The target was a bacterial protein containing a DUF4304 domain. Its site was made mostly of loops, with a short stretch of strand, and mixed charged side chains with aromatic ones.

Target sequence: MNIERKQMESELKEYCISFLRERGFKGSFPNLYKETKGFVCLINFQFFSSGGSFCINLSYAEPNRNNVYYKKETEAKKLKASQTRKRVRLGSENLEGDNWFSFGKTSYGEFRGNPTSPSELIEIINNLITNQAELWWVTKNEKTKS

The starting design, a 67-residue minibinder: MEELEERLRKELIKLDTKNGEAIRAFLRKLRENGIDPRRFLFEVSRHISQKDEERVLIYIEAEARRQ

In silico complex, binder last:
Amino acid sequence: MNIERKQMESELKEYCISFLRERGFKGSFPNLYKETKGFVCLINFQFFSSGGSFCINLSYAEPNRNNVYYKKETEAKKLKASQTRKRVRLGSENLEGDNWFSFGKTSYGEFRGNPTSPSELIEIINNLITNQAELWWVTKNEKTKS
Amino acid sequence: MEELEERLRKELIKLDTKNGEAIRAFLRKLRENGIDPRRFLFEVSRHISQKDEERVLIYIEAEARRQ
């Protein structure tokens, strides 16, 4: 793992994961969950294997339903957001499309977006968690109860 | 249009992403039908592995850089 990725992961663990835990999330990087009555919020950090960027997948599940992925029933809190049909990406417009956070260059010498410092990315991401992800989870939670 | 989109989705889900010629042929098929490869991949990516998504993304972005 190169130094830029190690630095980015360290910043996420120190400042983004702690932010999520303050908001009731449990689990460990890169997969966290928050259990509420009849609803599980799911978040996953997915690093590009060639380096330089990552995306943040959001999803949800109902704890009292069978969640079958890869031919096996799986508890809602153990689901990885990236592996669900309901998956969306934090920072996308209206949570409808792709979005990646860039912190450096890929192993093949390209940038996948405009690289931004780790501290700036943390600020952006924590703001998006508050103003996009939490609202989306509230909306989906309300629909599952109707 | 729904039939074409469903066929292409099934094709992408079963695509051998370790075969670059297969990826290029699939992307050419999307382009020839006026379908944006990046948006299409994102819509289907929730049904494929992270590795498969990344492999196709590399080709999409490489084609964009050549244009």

The binder laid its third and fourth helices across the site, the third near the target's Arg87 and Asp98, the fourth near its Gln46, Phe48 and Trp100. Every structure here was computed, and every binding outcome was inferred from those models without any measurement.

## Design 1: position 42

The first substitution put tyrosine in place of Phe42, on the binder's third helix, where the ring lay against the target's Arg87, Arg89, Gly97 and Asp98. This variant was predicted to be a stronger binder than the start and became the working design.

Tyr42 kept that packing, and its backbone hydrogen-bonded to Arg87. The binder's Arg39 and Gln50 also gained hydrogen bonds to the target's backbone at Glu96 and Phe47, respectively. A ring with a polar tip may suit such charged surroundings, though the hydroxyl had no evident partner.

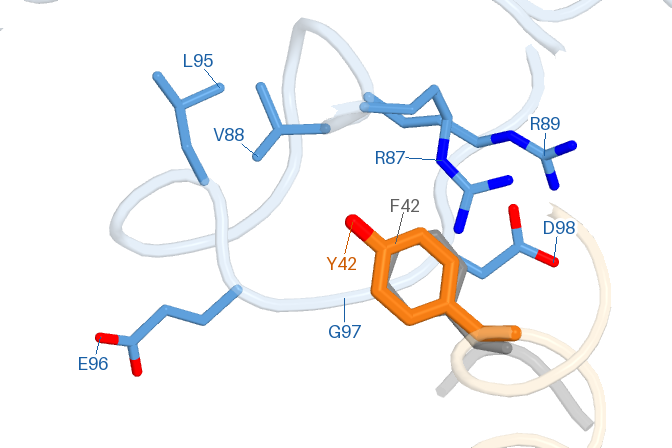
Tyrosine (orange) in place of Phe42 (gray), with target residues including Arg87, Arg89 and Asp98 in blue. Here and below, any dashes link polar atoms that lie close in one sampled model; a bond that most other predictions lack is treated as absent in the text.

## Design 2: position 65

Leucine went in place of Arg65, which formed a salt bridge from the end of the fourth helix to the target's Glu110. The variant showed poorer predicted binding. Leu65 found no lasting partner, so the cost probably came from giving up the charge pair.

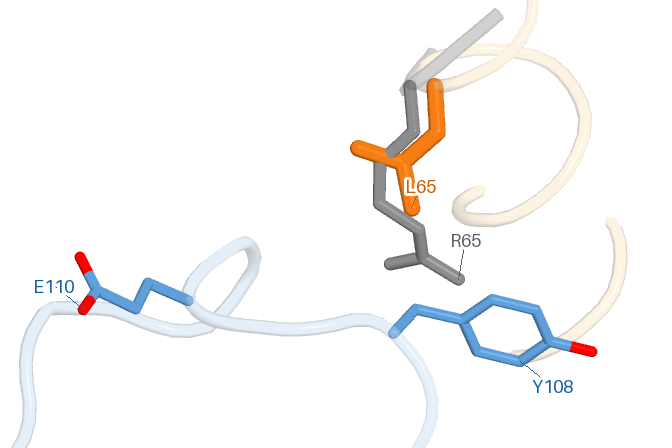
Leucine in place of Arg65, with the target's Tyr108 and Glu110.

## Design 3: position 42

Leucine was tried in place of Tyr42, the ring resting on the target's Arg87, Arg89, Gly97 and Asp98. In the model, this strongly disfavored complex formation.

Leu42 kept the backbone hydrogen bond but no longer packed against Arg87, and the binder's Arg39 let go of Glu96. A flat ring can lie along arginine side chains, and a shorter, branched group probably covered them less well.

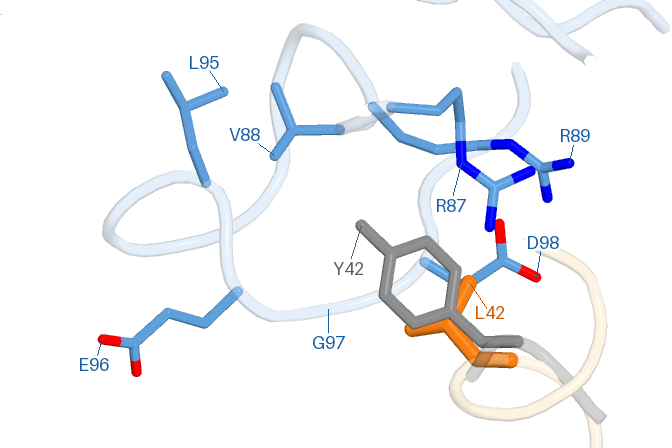
Leucine in place of Tyr42, with the target's Arg87, Arg89 and Asp98.

## Design 4: position 61

This design had phenylalanine in place of Glu61, the fourth-helix salt-bridge partner of the target's Arg112. According to the prediction, it bound worse than the working design.

The ring packed against the target's Tyr108, Phe111 and Arg112, and hydrogen bonds elsewhere were rearranged. The added packing apparently did not repay the lost salt bridge.

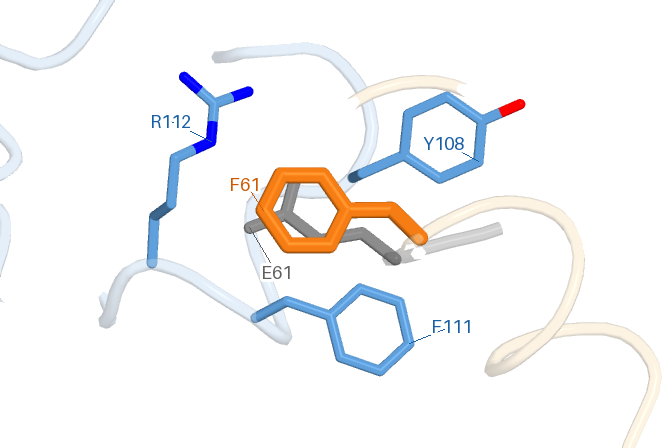
Phenylalanine in place of Glu61, with the target's Tyr108, Phe111 and Arg112.

## Design 5: position 54

Tyrosine went in place of Glu54, on the fourth helix, which lay against the target's Phe48 and hydrogen-bonded to both the side chain and backbone of Ser49. With this substitution, the binder likely ranked far below the working design.

No reliable bound arrangement emerged. A carboxylate is well suited to accepting hydrogen bonds from a serine loop, and a bulky ring presumably could not do the same.

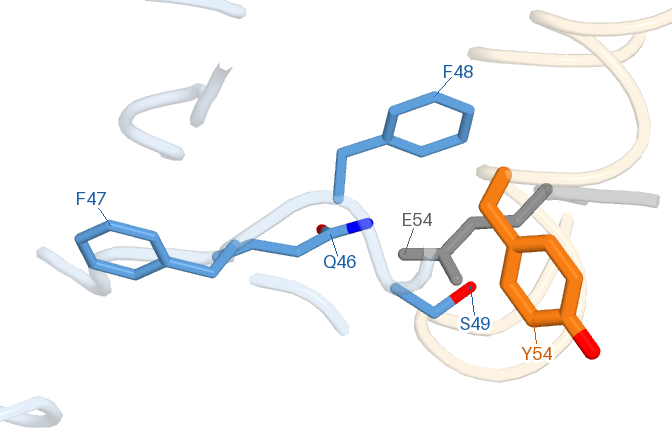
Tyrosine in place of Glu54, with the target's Phe48 and Ser49.

## Design 6: position 45

Aspartate was put in place of Ser45, a third-helix residue hydrogen-bonded to the target's Arg87. The variant was predicted to be a much weaker binder than the working design.

Although an acid beside an arginine looks attractive, the model could not place this binder with confidence. Perhaps there was too little room for a larger, charged group, but the contacts did not settle it.

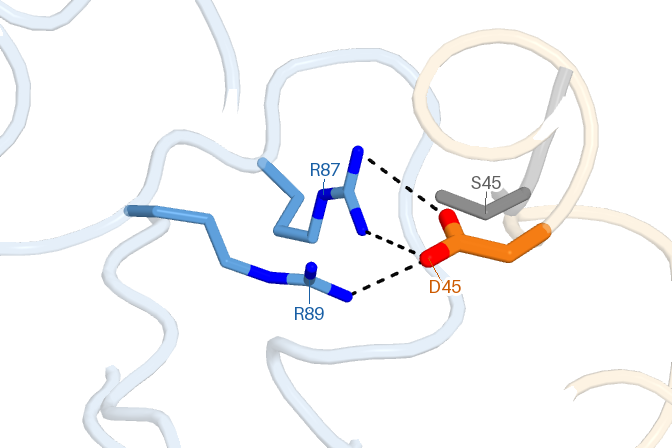
Aspartate in place of Ser45, with the target's Arg87 and Arg89.

## Design 7: position 46

Glutamine went in place of the binder's Arg46, on the third helix. The arginine lay on the target's Thr84 and Arg85 and hydrogen-bonded to the backbone of Arg85 and Arg87, close to Arg87's positive charge. The variant showed essentially unchanged predicted binding and was not kept.

The glutamine rested against the target's Gln83 and Thr84. Relief from charge repulsion may have offset the lost hydrogen bonds.

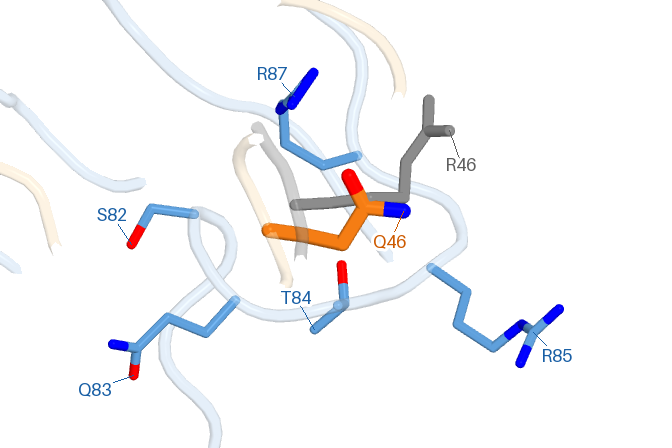
Glutamine in place of Arg46, with the target's Gln83, Thr84, Arg85 and Arg87.

## Design 8: position 54

Lysine was tried in place of Glu54, the hydrogen-bond partner of the target's Ser49. This likely disfavored complex formation severely, and the binder's position became uncertain. Lysine's ammonium group donates hydrogen bonds but cannot accept them, so it probably could not stand in for the carboxylate.

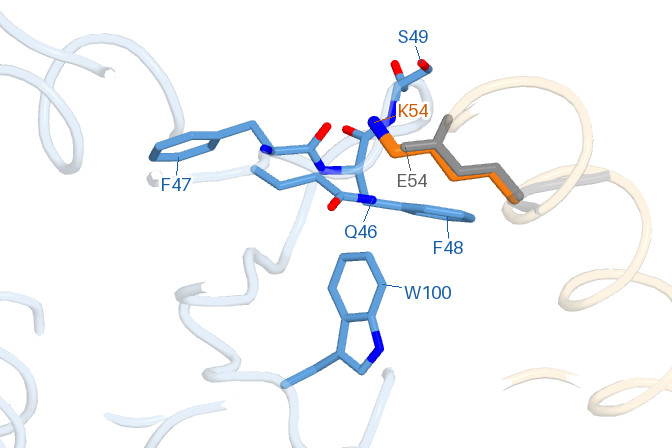
Lysine in place of Glu54, overlaid on the working design's pose, with the target's Phe48 and Ser49.

## Design 9: position 53

Here leucine went in place of Glu53, which reached from the fourth helix to hydrogen-bond with the target's Gln46 and pair with its Arg89. According to the prediction, the variant bound far worse than the working design.

Leu53 made no persistent contact, and the binder shifted, losing its hold on the target's Glu96 and Thr84. The glutamate's polar links seemed to help fix the whole binder's position.

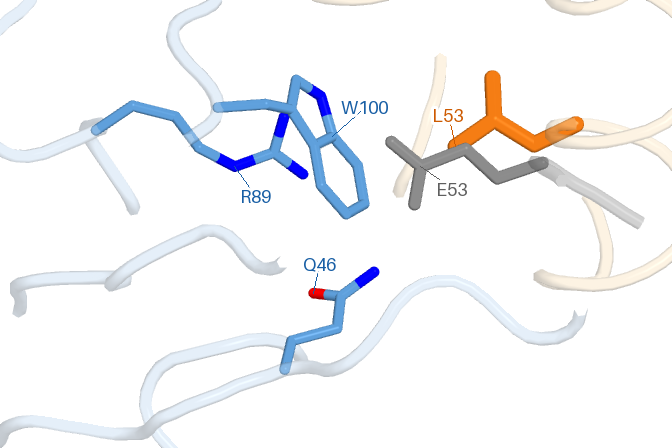
Leucine in place of Glu53, with the target's Gln46, Arg89 and Trp100.

## Design 10: position 65

Methionine was put in place of Arg65, the partner of the target's Glu110. The resulting binder was expected to rank far below the working design.

Met65 lay against the target's Phe111 instead. Like leucine, it could not form the salt bridge, the likely cause in both cases. The contacts did not explain why methionine fared so badly.

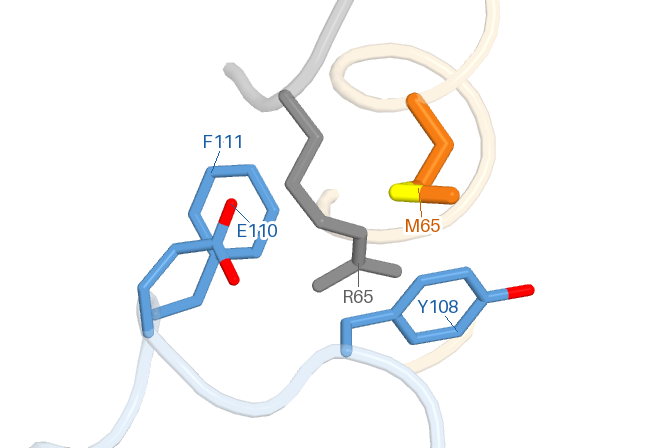
Methionine in place of Arg65, with the target's Glu110 and Phe111.

## Design 11: position 38

Lysine went in place of Arg38, which formed a salt bridge from the third helix to the target's Asp98 while sitting near the like charge of Arg112. In predicted binding, this variant was about the same as the working design, which was retained.

Lys38 only grazed Asp98. That salt bridge seemed to add little, perhaps because nearby Arg112 offset it.

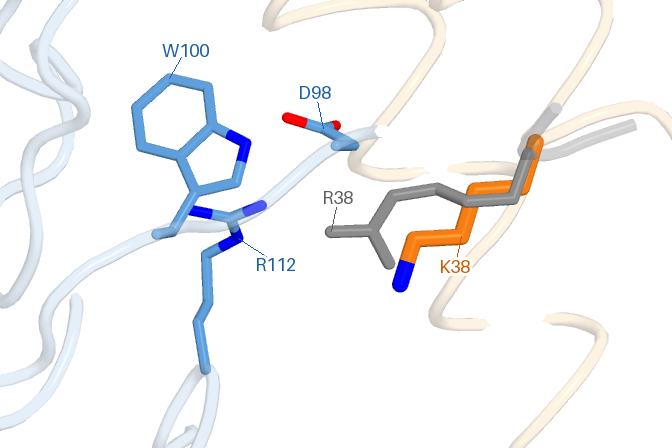
Lysine in place of Arg38, with the target's Asp98 and Arg112.

## Design 12: position 53

Lysine was tried in place of Glu53, which linked the target's Gln46 and Arg89. The variant showed much poorer predicted binding and had no dependable pose. As with leucine, the acid's interactions were removed, and a positive charge facing Arg89 probably added repulsion.

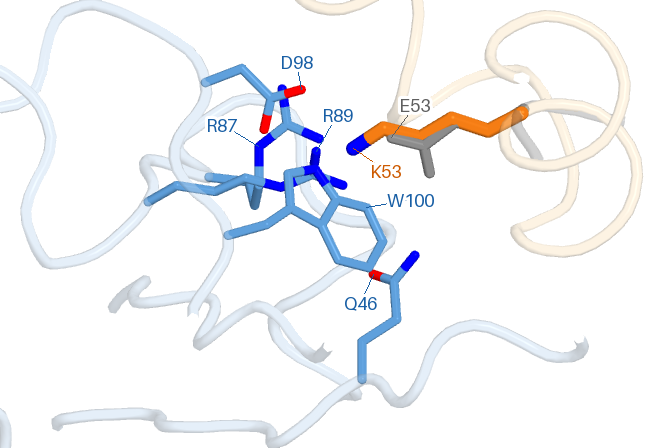
Lysine in place of Glu53, overlaid on the working design's pose, with the target's Gln46 and Arg89.

## Design 13: position 54

This design had arginine in place of Glu54, beside the target's Phe48 and Ser49. The substitution was predicted to weigh heavily against complex formation, and no convincing complex emerged. Together with tyrosine and lysine, it suggested that the loop needed a compact hydrogen-bond acceptor.

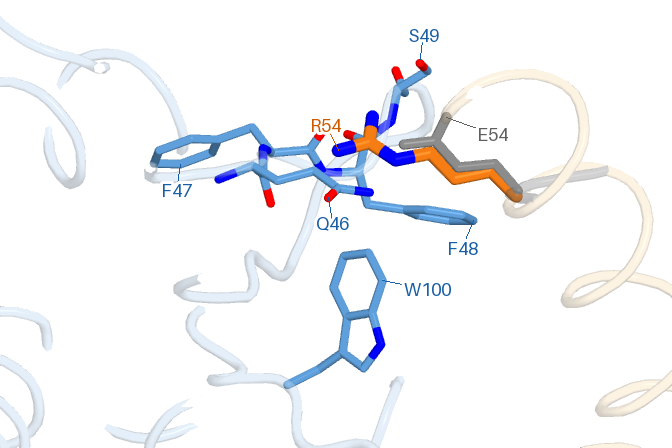
Arginine in place of Glu54, overlaid on the working design's pose, with the target's Phe48 and Ser49.

## Design 14: position 57

Arginine went in place of Leu57, which packed from the fourth helix against the target's Trp100 and Arg112. By prediction, the variant bound far worse than the working design.

Arg57 kept that packing and paired with the target's Asp98, but brought its charge close to Arg89 and Arg112. The binder's Arg38 lost Asp98, and its Arg39 lost Glu96. The new salt bridge thus seemed merely to displace an old one while crowding positive charges together.

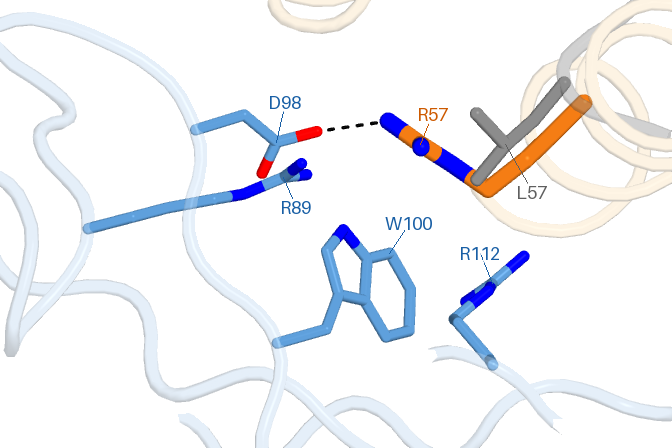
Arginine in place of Leu57, with the target's Arg89, Asp98, Trp100 and Arg112.

## Design 15: position 42

Lysine was put in place of Tyr42, whose ring covered the target's Arg87 and Arg89. With lysine, the binder likely ranked far below the working design, and the model left its placement unresolved. Lysine lacked the ring, as leucine had, and was probably also repelled by the arginines.

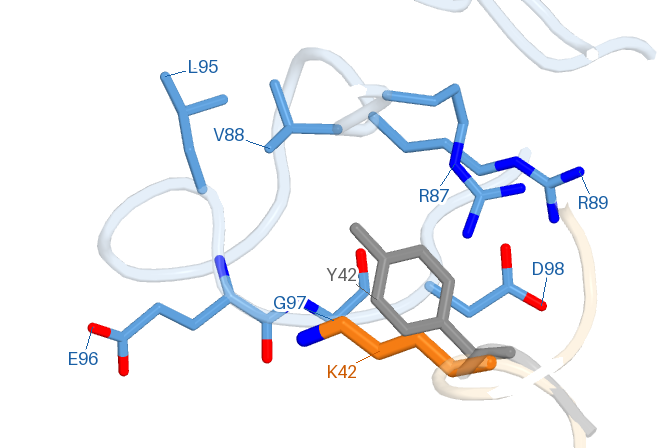
Lysine in place of Tyr42, overlaid on the working design's pose, with the target's Arg87, Arg89 and Asp98.

## Design 16: position 50

Aspartate went in place of Gln50, at the start of the fourth helix, which touched the target's Gln46 and hydrogen-bonded to the backbone of Phe47. This variant was predicted to be a stronger binder and became the working design, carrying Tyr42 with it.

Asp50 stayed against Gln46 and traded the hydrogen bond for a salt bridge with the target's Lys80. Engaging that additional positive charge was the likely source of the gain.

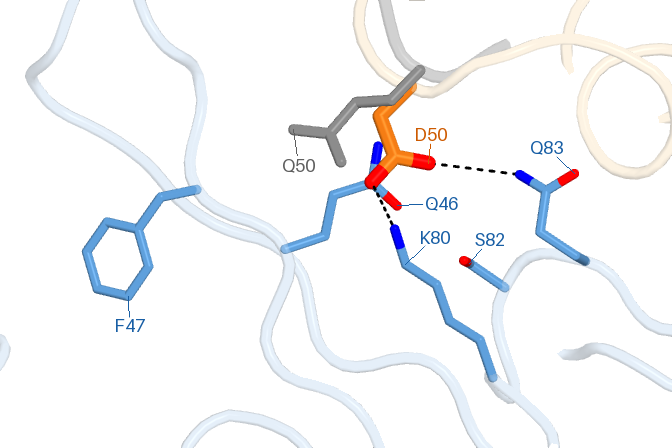
Aspartate in place of Gln50, with the target's Gln46, Phe47 and Lys80.

## Design 17: position 48

Valine was tried in place of Ile48, in the binder's loop between the third and fourth helices, whose backbone hydrogen-bonded to the target's Gln83. The variant showed far poorer predicted binding, with no trustworthy pose.

The contacts did not explain this, since valine has the same backbone. The isoleucine side chain may have supported the turn that set the helices in position.

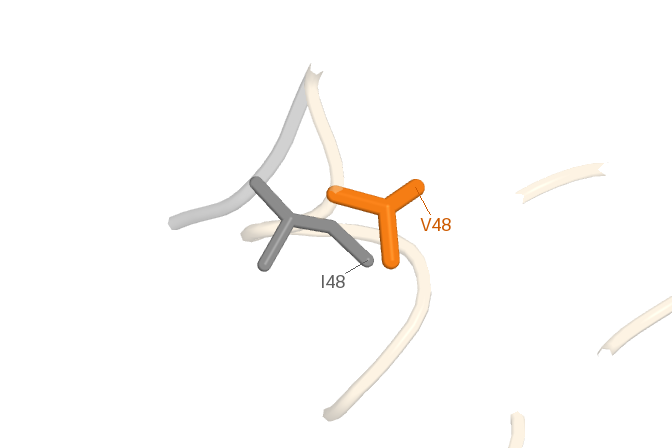
Valine in place of Ile48, with no target residue near enough to be drawn.

## Design 18: position 54

Tyrosine went in place of Glu54 again, now alongside Asp50. Here the glutamate lay against the target's Phe48 and hydrogen-bonded to the side chains and backbone of its Ser49 and Ser50. The substitution was predicted to disfavor complex formation strongly, and the binder could not be placed reliably. The salt bridge to Lys80 apparently could not make up for losing this grip on the loop.

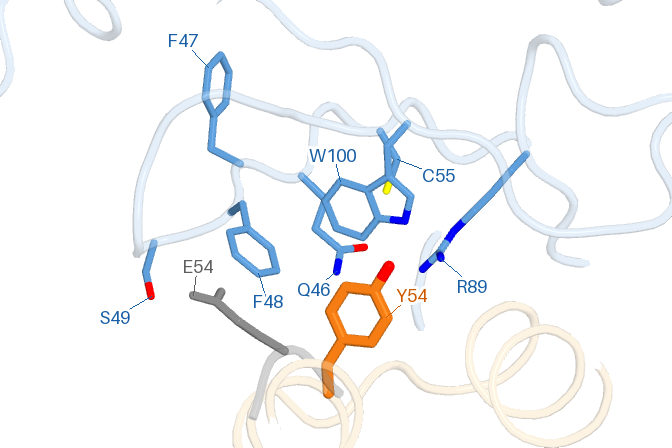
Tyrosine in place of Glu54, overlaid on the working design's pose, with the target's Phe48, Ser49 and Trp100.

## What the target asked of a binder

The best design was the sixteenth, with tyrosine in place of Phe42 and aspartate in place of Gln50. It was predicted to bind far better than the start, with a confidently modelled interface.

Final sequence: MEELEERLRKELIKLDTKNGEAIRAFLRKLRENGIDPRRFLYEVSRHISDKDEERVLIYIEAEARRQ

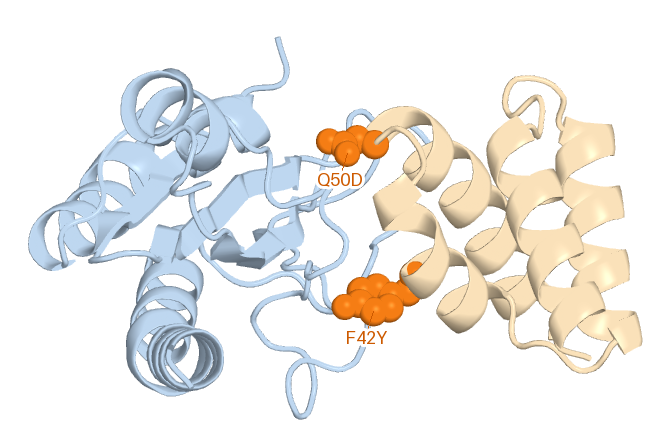
The final complex, with the target in pale blue, the binder in pale orange and the substituted side chains as orange spheres.

The predictions favored charged and polar side chains matched to specific target partners along the binder's fourth helix: Asp50 to Lys80, Glu53 to Gln46 and Arg89, Glu54 to the Ser49 loop, Glu61 to Arg112, and Arg65 to Glu110. Among these sat the binder's nonpolar Leu57, against Phe48 and Trp100, and the untested Ile58, against Phe48 and Tyr108.

On the third helix, they favored an aromatic ring at position 42, preferably tyrosine, over the target's Arg87 and Arg89, with a small serine at 45 and isoleucine at 48 in the following loop. Positions 38 and 46 tolerated lysine and glutamine, respectively.

The predictions argued against exchanging the fourth helix's salt bridges for hydrophobic packing, placing positive charge at 42, 53, 54 or 57, and putting a bulky ring at 54. They also warned against assuming that any acid near an arginine would help, since aspartate suited position 50 but was strongly disfavored at 45.